# Fitting a nanobody to a Sphingomonas DUF1318 protein

How can a binder cover hydrophobic side chains while satisfying the charges and hydroxyls scattered among them? This site on a DUF1318 domain-containing protein from Sphingomonas poses that problem. Every structure and outcome here reflects a computer prediction, not an experiment.

Target sequence: MIRWAGLLLAAVAGAAVAQGAYFDARAAGQVGERFDGYLGYTQVQPSPRARAQTETINIRRRALYSDLAQRRGASPSEVGITAGCTLLGRVAVGESYMLADGQWRRRSAGQPAPVPDYCTGG

Starting nanobody: EVQLVESGGGLVQPGGSLTLSCAASGFISSLDMFAWYRQAPGKKRELVAGIFSSGRKLYMDSVKGRFTISRDNAKNSVYLQMNSLRAEDTAVYYCAASDDGGTDFFYWGQGTLVTVSS

Here is the predicted structure of the unmutated complex.
Amino acid sequence: MIRWAGLLLAAVAGAAVAQGAYFDARAAGQVGERFDGYLGYTQVQPSPRARAQTETINIRRRALYSDLAQRRGASPSEVGITAGCTLLGRVAVGESYMLADGQWRRRSAGQPAPVPDYCTGG
Amino acid sequence: EVQLVESGGGLVQPGGSLTLSCAASGFISSLDMFAWYRQAPGKKRELVAGIFSSGRKLYMDSVKGRFTISRDNAKNSVYLQMNSLRAEDTAVYYCAASDDGGTDFFYWGQGTLVTVSS
Repeated sequence: MIRWAGLLLAAVAGAAVAQGAYFDARAAGQVGERFDGYLGYTQVQPSPRARAQTETINIRRRALYSDLAQRRGASPSEVGITAGCTLLGRVAVGESYMLADGQWRRRSAGQPAPVPDYCTGG
Repeated sequence: EVQLVESGGGLVQPGGSLTLSCAASGFISSLDMFAWYRQAPGKKRELVAGIFSSGRKLYMDSVKGRFTISRDNAKNSVYLQMNSLRAEDTAVYYCAASDDGGTDFFYWGQGTLVTVSS
């Protein structure tokens, strides 16, 4: 949706819709989704603004995972890894991700979303 | 500080069984996850199984049905029961623990070698 709408708006307006530094860093593969439900940094450091935005997202995710864990009688790690299943399913072509082996990869064209096998029913 | 010490590694034939143990010490009441990782020669360290403070367990597909993770709170210990062992299970096995839900903050043991050979 945003990619389709953003492409049309950019073609019409000429002034790029201001995207947060985080979204630029994510699209460039500098910031990516980890299997544990948190954002991480690849080899290239993003701008200080992108890093600050990324850290803000992680703070909000940690609070959410802790709240859900308390409500469900689960651990925060358990909630984070479960959320990671959903978040890895939303990794776009060209974006970076890290699975349980700790290795950063980029999703290529034609590759399905990098959802681990343990996410699909168990 | 948390300290983790693995034991129980050794040489075993294909189809055999082995139990790994991990004794935890230090400030362990805040830990929300224990995990077993393994590193085969020439490969990166990979998650094998996890057990959360809730008691819920997680297994990679390659070991599901063959390996069982468990914990004994009285002994501050975590176990990995490995059955139906295969040559591809040969690796150094590491115990890991997390106190805040991120893998960047794992405490790690020294590792115990498991060799599966005919």

Numbering is sequential along each chain, not by antibody convention. Changes are always in the binder, and each trial is compared with the template, the best design so far.

## Trial 1

Problem: R56 forms a salt bridge with target E78, S98 grazes target S77, and T103 contacts target F35 and D36. What does R56S+S98K+T103I do?

Solution: It is expected to help and becomes the template. S56 hydrogen-bonds to E78, K98 reaches D36 and S77, and I103 meets target Y38 while its backbone bonds to target R34. Lysine near an acid and isoleucine against a ring may both contribute.

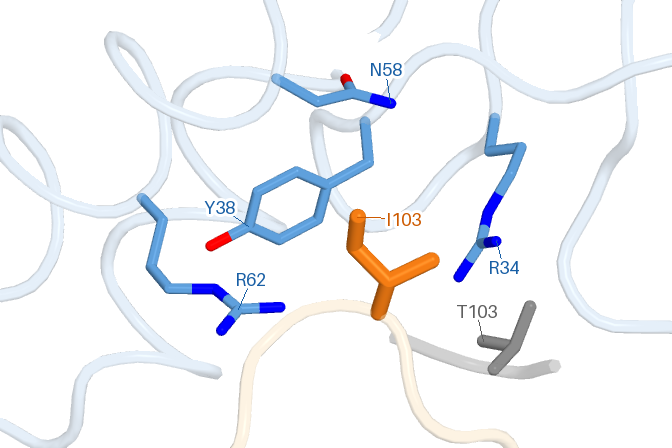
T103I (old side chain gray, overlaid on the new pose; new orange) with target R34, Y38, N58 and R62 (blue). These views use one predicted model apiece and draw its polar contacts as dashes; the discussion ignores those that don't recur across predictions.

## Trial 2

Problem: In CDR3, K98 contacts target D36 and S77, G101's backbone bonds to target R62, and F105 has no steady partner. How does K98L+G101R+F105I fare?

Solution: The changes are expected to hurt badly, leaving no reliable pose. Leucine's inability to hydrogen-bond may contribute.

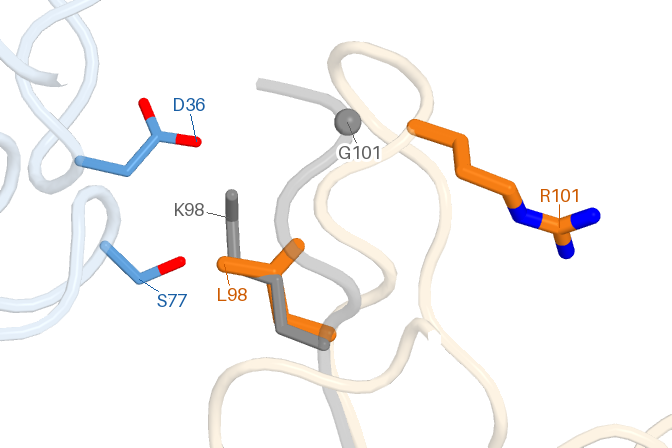
K98L+G101R with target D36 and S77.

## Trial 3

Problem: CDR1's D32 hydrogen-bonds to both side chain and backbone of target S77, while Y59 grazes target Y118. What follows from D32S+Y59F?

Solution: This pair is expected to hurt greatly. S32 loses the bond to S77's backbone while F59 still grazes Y118, suggesting the aspartate matters more.

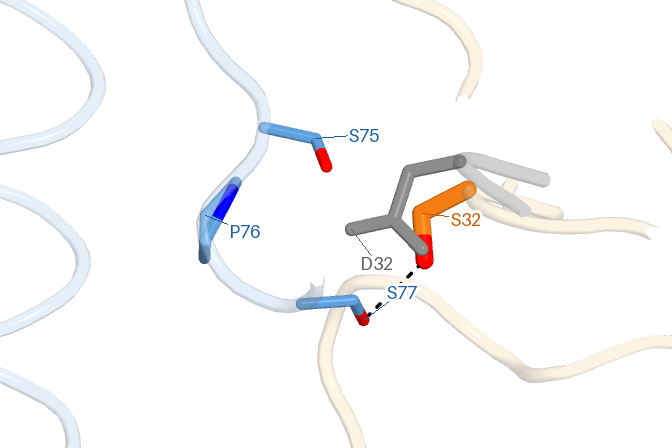
D32S with target S75, P76 and S77.

## Trial 4

Problem: D32 bonds to target S77, CDR2's F52 covers target S77, E78 and I81, and G102 skims target R62. What about D32G+F52Y+G102A?

Solution: Together they are expected to hurt severely, and placement becomes uncertain. Removing D32's carboxylate is one plausible cause.

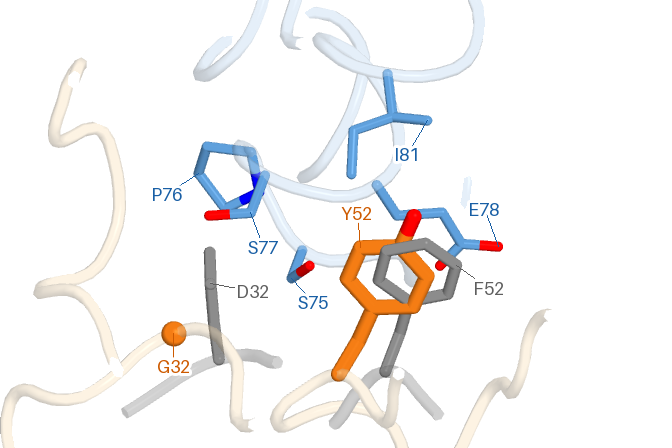
D32G+F52Y with target S75, S77, E78 and I81.

## Trial 5

Problem: S53 brushes target S75, K98 contacts target D36 and S77, and F105 lacks steady contact. What does S53R+K98Q+F105M do?

Solution: It is expected to hurt substantially. Q98 hydrogen-bonds to D36 but loses S77, and the other two gain nothing. Positive charge near D36 may matter.

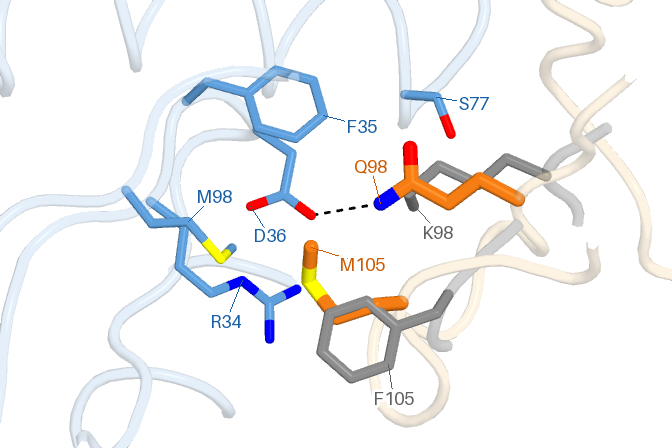
K98Q+F105M with target F35, D36, S77 and M98.

## Trial 6

Problem: G101's backbone bonds to target R62, which G102 only skims. How does G101W+G102L compare?

Solution: Enlarging both is expected to hurt sharply. The bond disappears, as does packing of binder K98 and F106 on target D36 and F35. Bulk probably distorts CDR3.

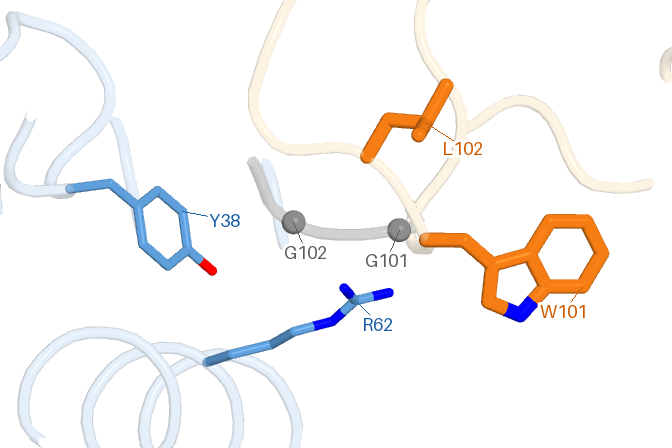
G101W+G102L with target Y38 and R62.

## Trial 7

Problem: F52 covers target S77, E78 and I81, S54 hydrogen-bonds to E78, and K98 contacts target D36 and S77. What follows from F52K+S54V+K98N?

Solution: The trio is expected to hurt badly. No dependable pose emerges, perhaps because a ring and a hydroxyl leave the E78 patch together.

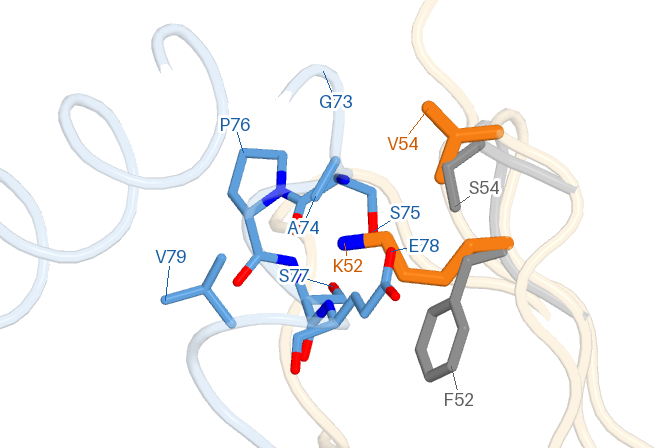
F52K+S54V, overlaid on the earlier pose, with target A74, S77 and E78.

## Trial 8

Problem: F52 rests against target S77, E78 and I81, and G101 bonds to target R62. What about F52N+G101Q?

Solution: These are expected to hurt greatly, leaving the pose unresolved. Lost aromatic packing or reduced loop flexibility could be responsible.

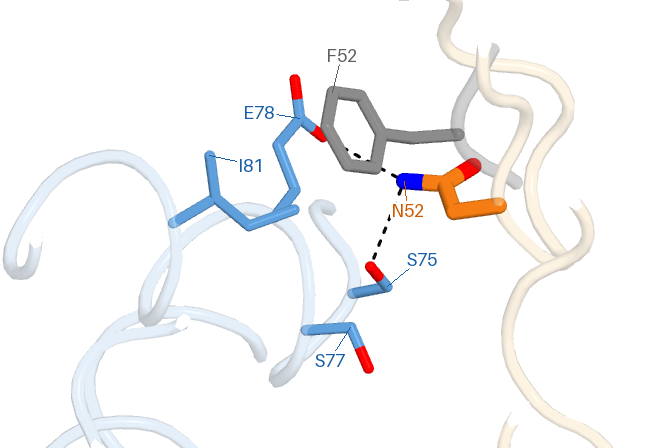
F52N with target S77, E78 and I81.

## Trial 9

Problem: S53 and D99 graze target S75 and S77 respectively, and F105 has no steady partner. How does S53D+D99N+F105I fare?

Solution: It is expected to make little difference, so the template stays. All three new residues make only glancing contact. This hints that F105I is not the main problem in trial 2.

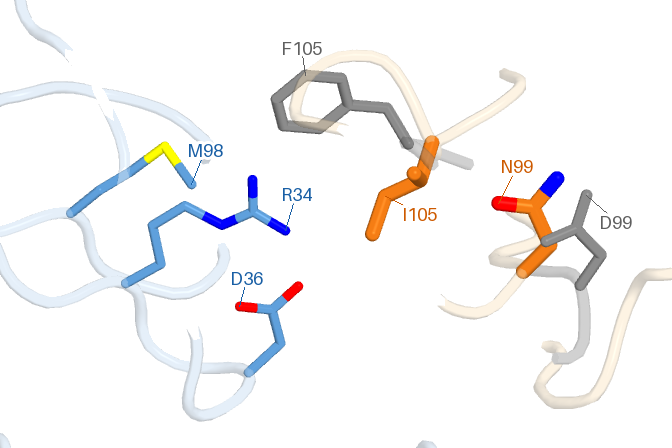
D99N+F105I with target R34, D36 and M98.

## Trial 10

Problem: CDR1's F34 makes no lasting target contact. What does F34V do?

Solution: Valine is expected to help and joins the template. It has no steady contact either, but binder D32 gains hydrogen bonds to target S75 and framework contacts shift. The smaller residue may let CDR1 settle differently.

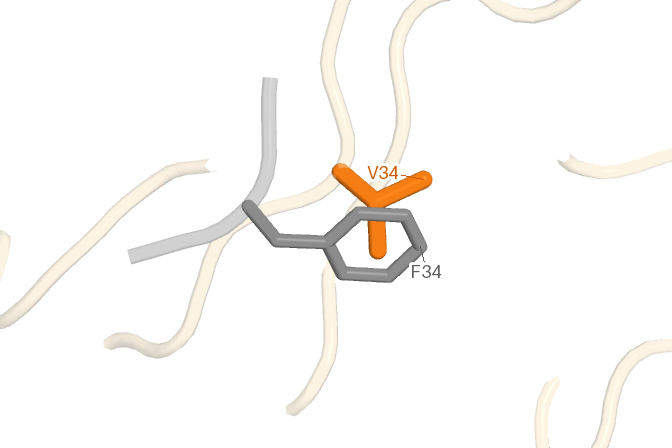
F34V, with no target residue close enough to draw.

## Trial 11

Problem: D32 bonds to target S75 and S77, and CDR2's L58 lies against target I81 and Y118. What follows from D32Y+L58F?

Solution: The pair is expected to hurt severely. The binder cannot be placed reliably, possibly because tyrosine cannot reproduce aspartate's compact hydrogen bonding.

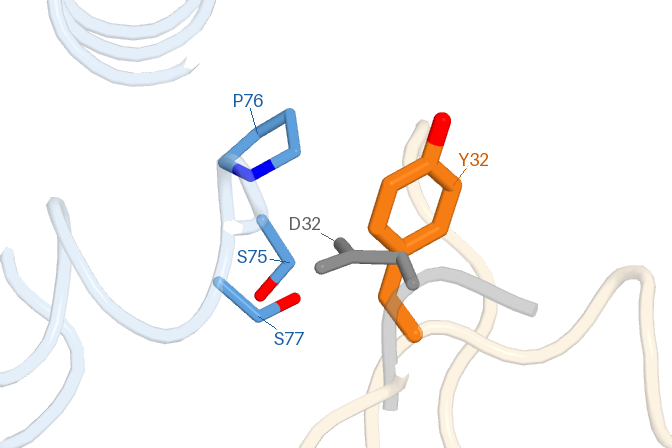
D32Y with target S75, P76 and S77.

## Trial 12

Problem: L58 touches target I81 and Y118. How does L58I compare?

Solution: The swap is expected to hurt. I58 keeps both partners, but binder G101 loses its bond to target R62. The local contacts do not explain the result.

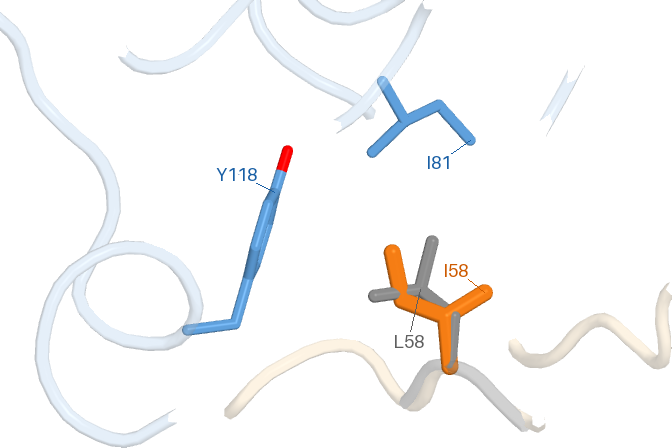
L58I with target I81 and Y118.

## Trial 13

Problem: M33 lies against target S77 and I81, S56 bonds to target E78, and D100 brushes target R62. What about M33K+S56R+D100S?

Solution: This is expected to hurt badly, with no trustworthy pose. Since the starting design accommodates R56, a charge beside hydrophobic I81 is a likelier cause.

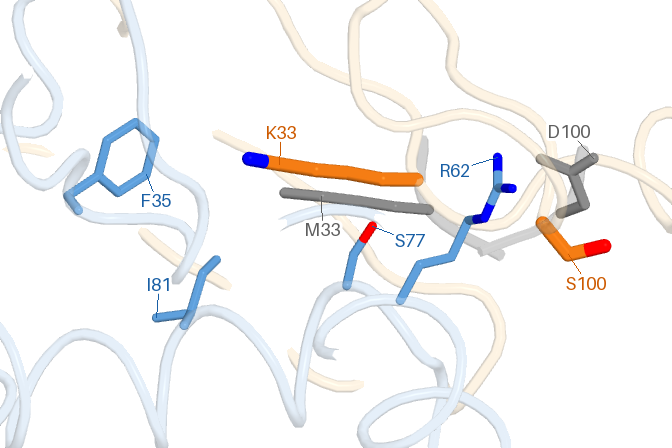
M33K+D100S with target R62, S77 and I81.

## Trial 14

Problem: In CDR3, D99 lacks steady contact and D104 forms a salt bridge with target R34. What does D99P+D104N do?

Solution: The pair is expected to help and is carried forward. P99 has no steady partner and N104 only grazes R34, but framework Y37 and K44 gain hydrogen bonds to target A100 and Q103. Proline may stiffen the loop favorably, though neither change is tested alone.

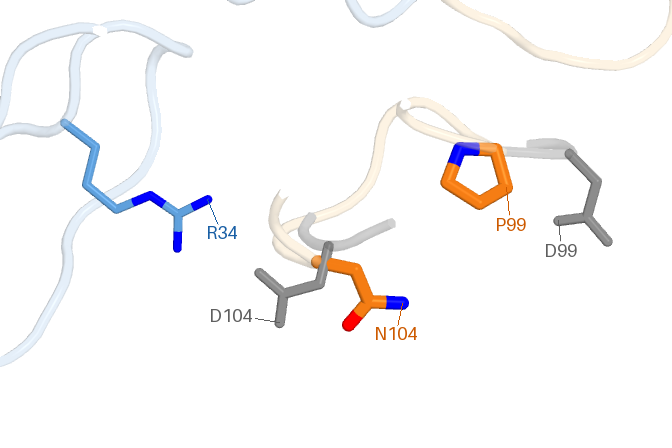
D99P+D104N with target R34.

## Trial 15

Problem: D32 bonds to target S75 and S77, while S54 contacts target A74 and E78. How does D32N+S54W fare?

Solution: It is expected to hurt greatly. The pose changes, with N32 bonding to target A100's backbone and W54 against target F35. Disturbing two polar anchors probably dislodges the binder.

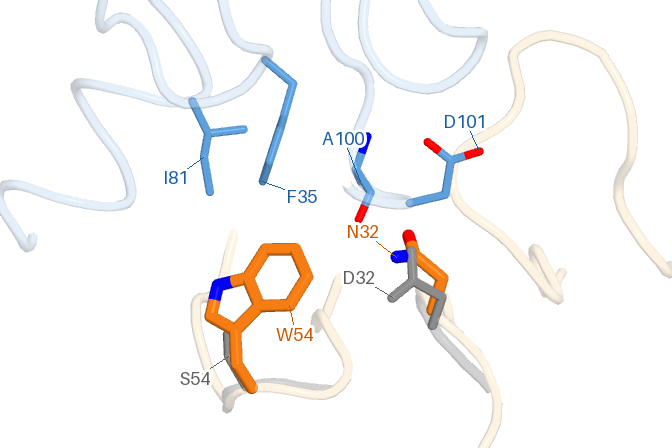
D32N+S54W, with the old binder overlaid on the new pose, near target F35 and A100.

## Trial 16

Problem: L58 touches target Y118, I103 contacts target R34 and Y38, and N104 grazes R34. What follows from L58N+I103L+N104Q?

Solution: These changes are expected to hurt heavily. L103 keeps both partners and Q104 still grazes R34, but binder N58 leaves Y118 for target I2 and W4, and framework contacts are lost. Uncovering Y118 may be the cost.

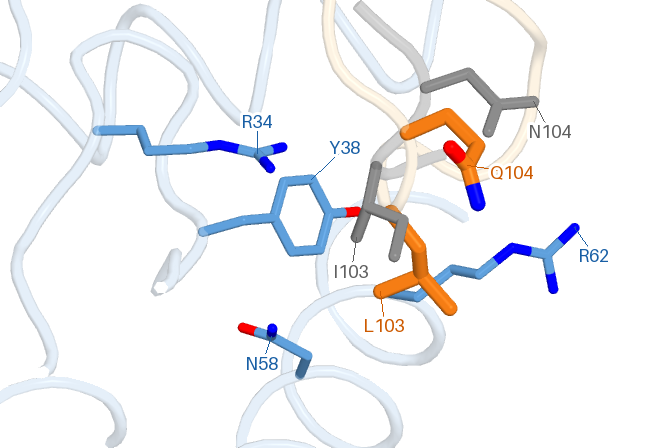
I103L+N104Q with target R34, Y38, N58 and R62.

## What this target wants

The best design, from trial 14, carries F34V+R56S+S98K+D99P+T103I+D104N and is predicted to be far better than the start.

Final sequence: EVQLVESGGGLVQPGGSLTLSCAASGFISSLDMVAWYRQAPGKKRELVAGIFSSGSKLYMDSVKGRFTISRDNAKNSVYLQMNSLRAEDTAVYYCAAKPDGGINFFYWGQGTLVTVSS

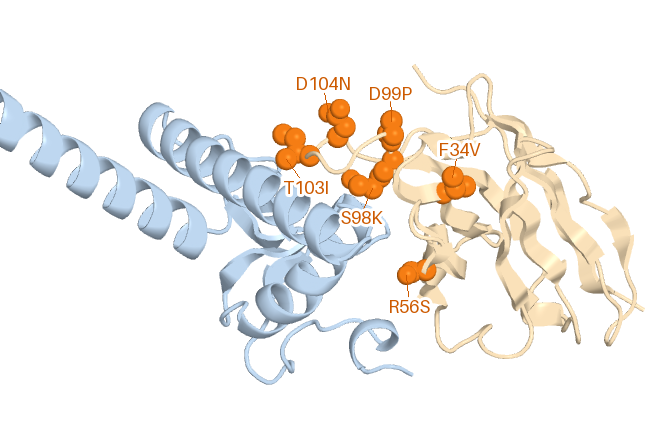
The final complex, target pale blue and binder pale orange, with changed side chains as orange spheres.

The predictions favor compact polar groups around target S75, S77 and E78: aspartate at binder position 32 and serines at 54 and 56. Hydrophobic binder residues sit alongside, with M33 and F52 on target I81, and L47, L58 and M60 on target Y118. In CDR3 they favor K98 beside target D36, I103 against target Y38, and glycines at 101 and 102. Valine at 34 appears to help indirectly.

They disfavor isoleucine at 58, and combinations that replace D32, F52 or K98, put charge at 33, or enlarge the glycines, although grouped changes leave individual blame uncertain.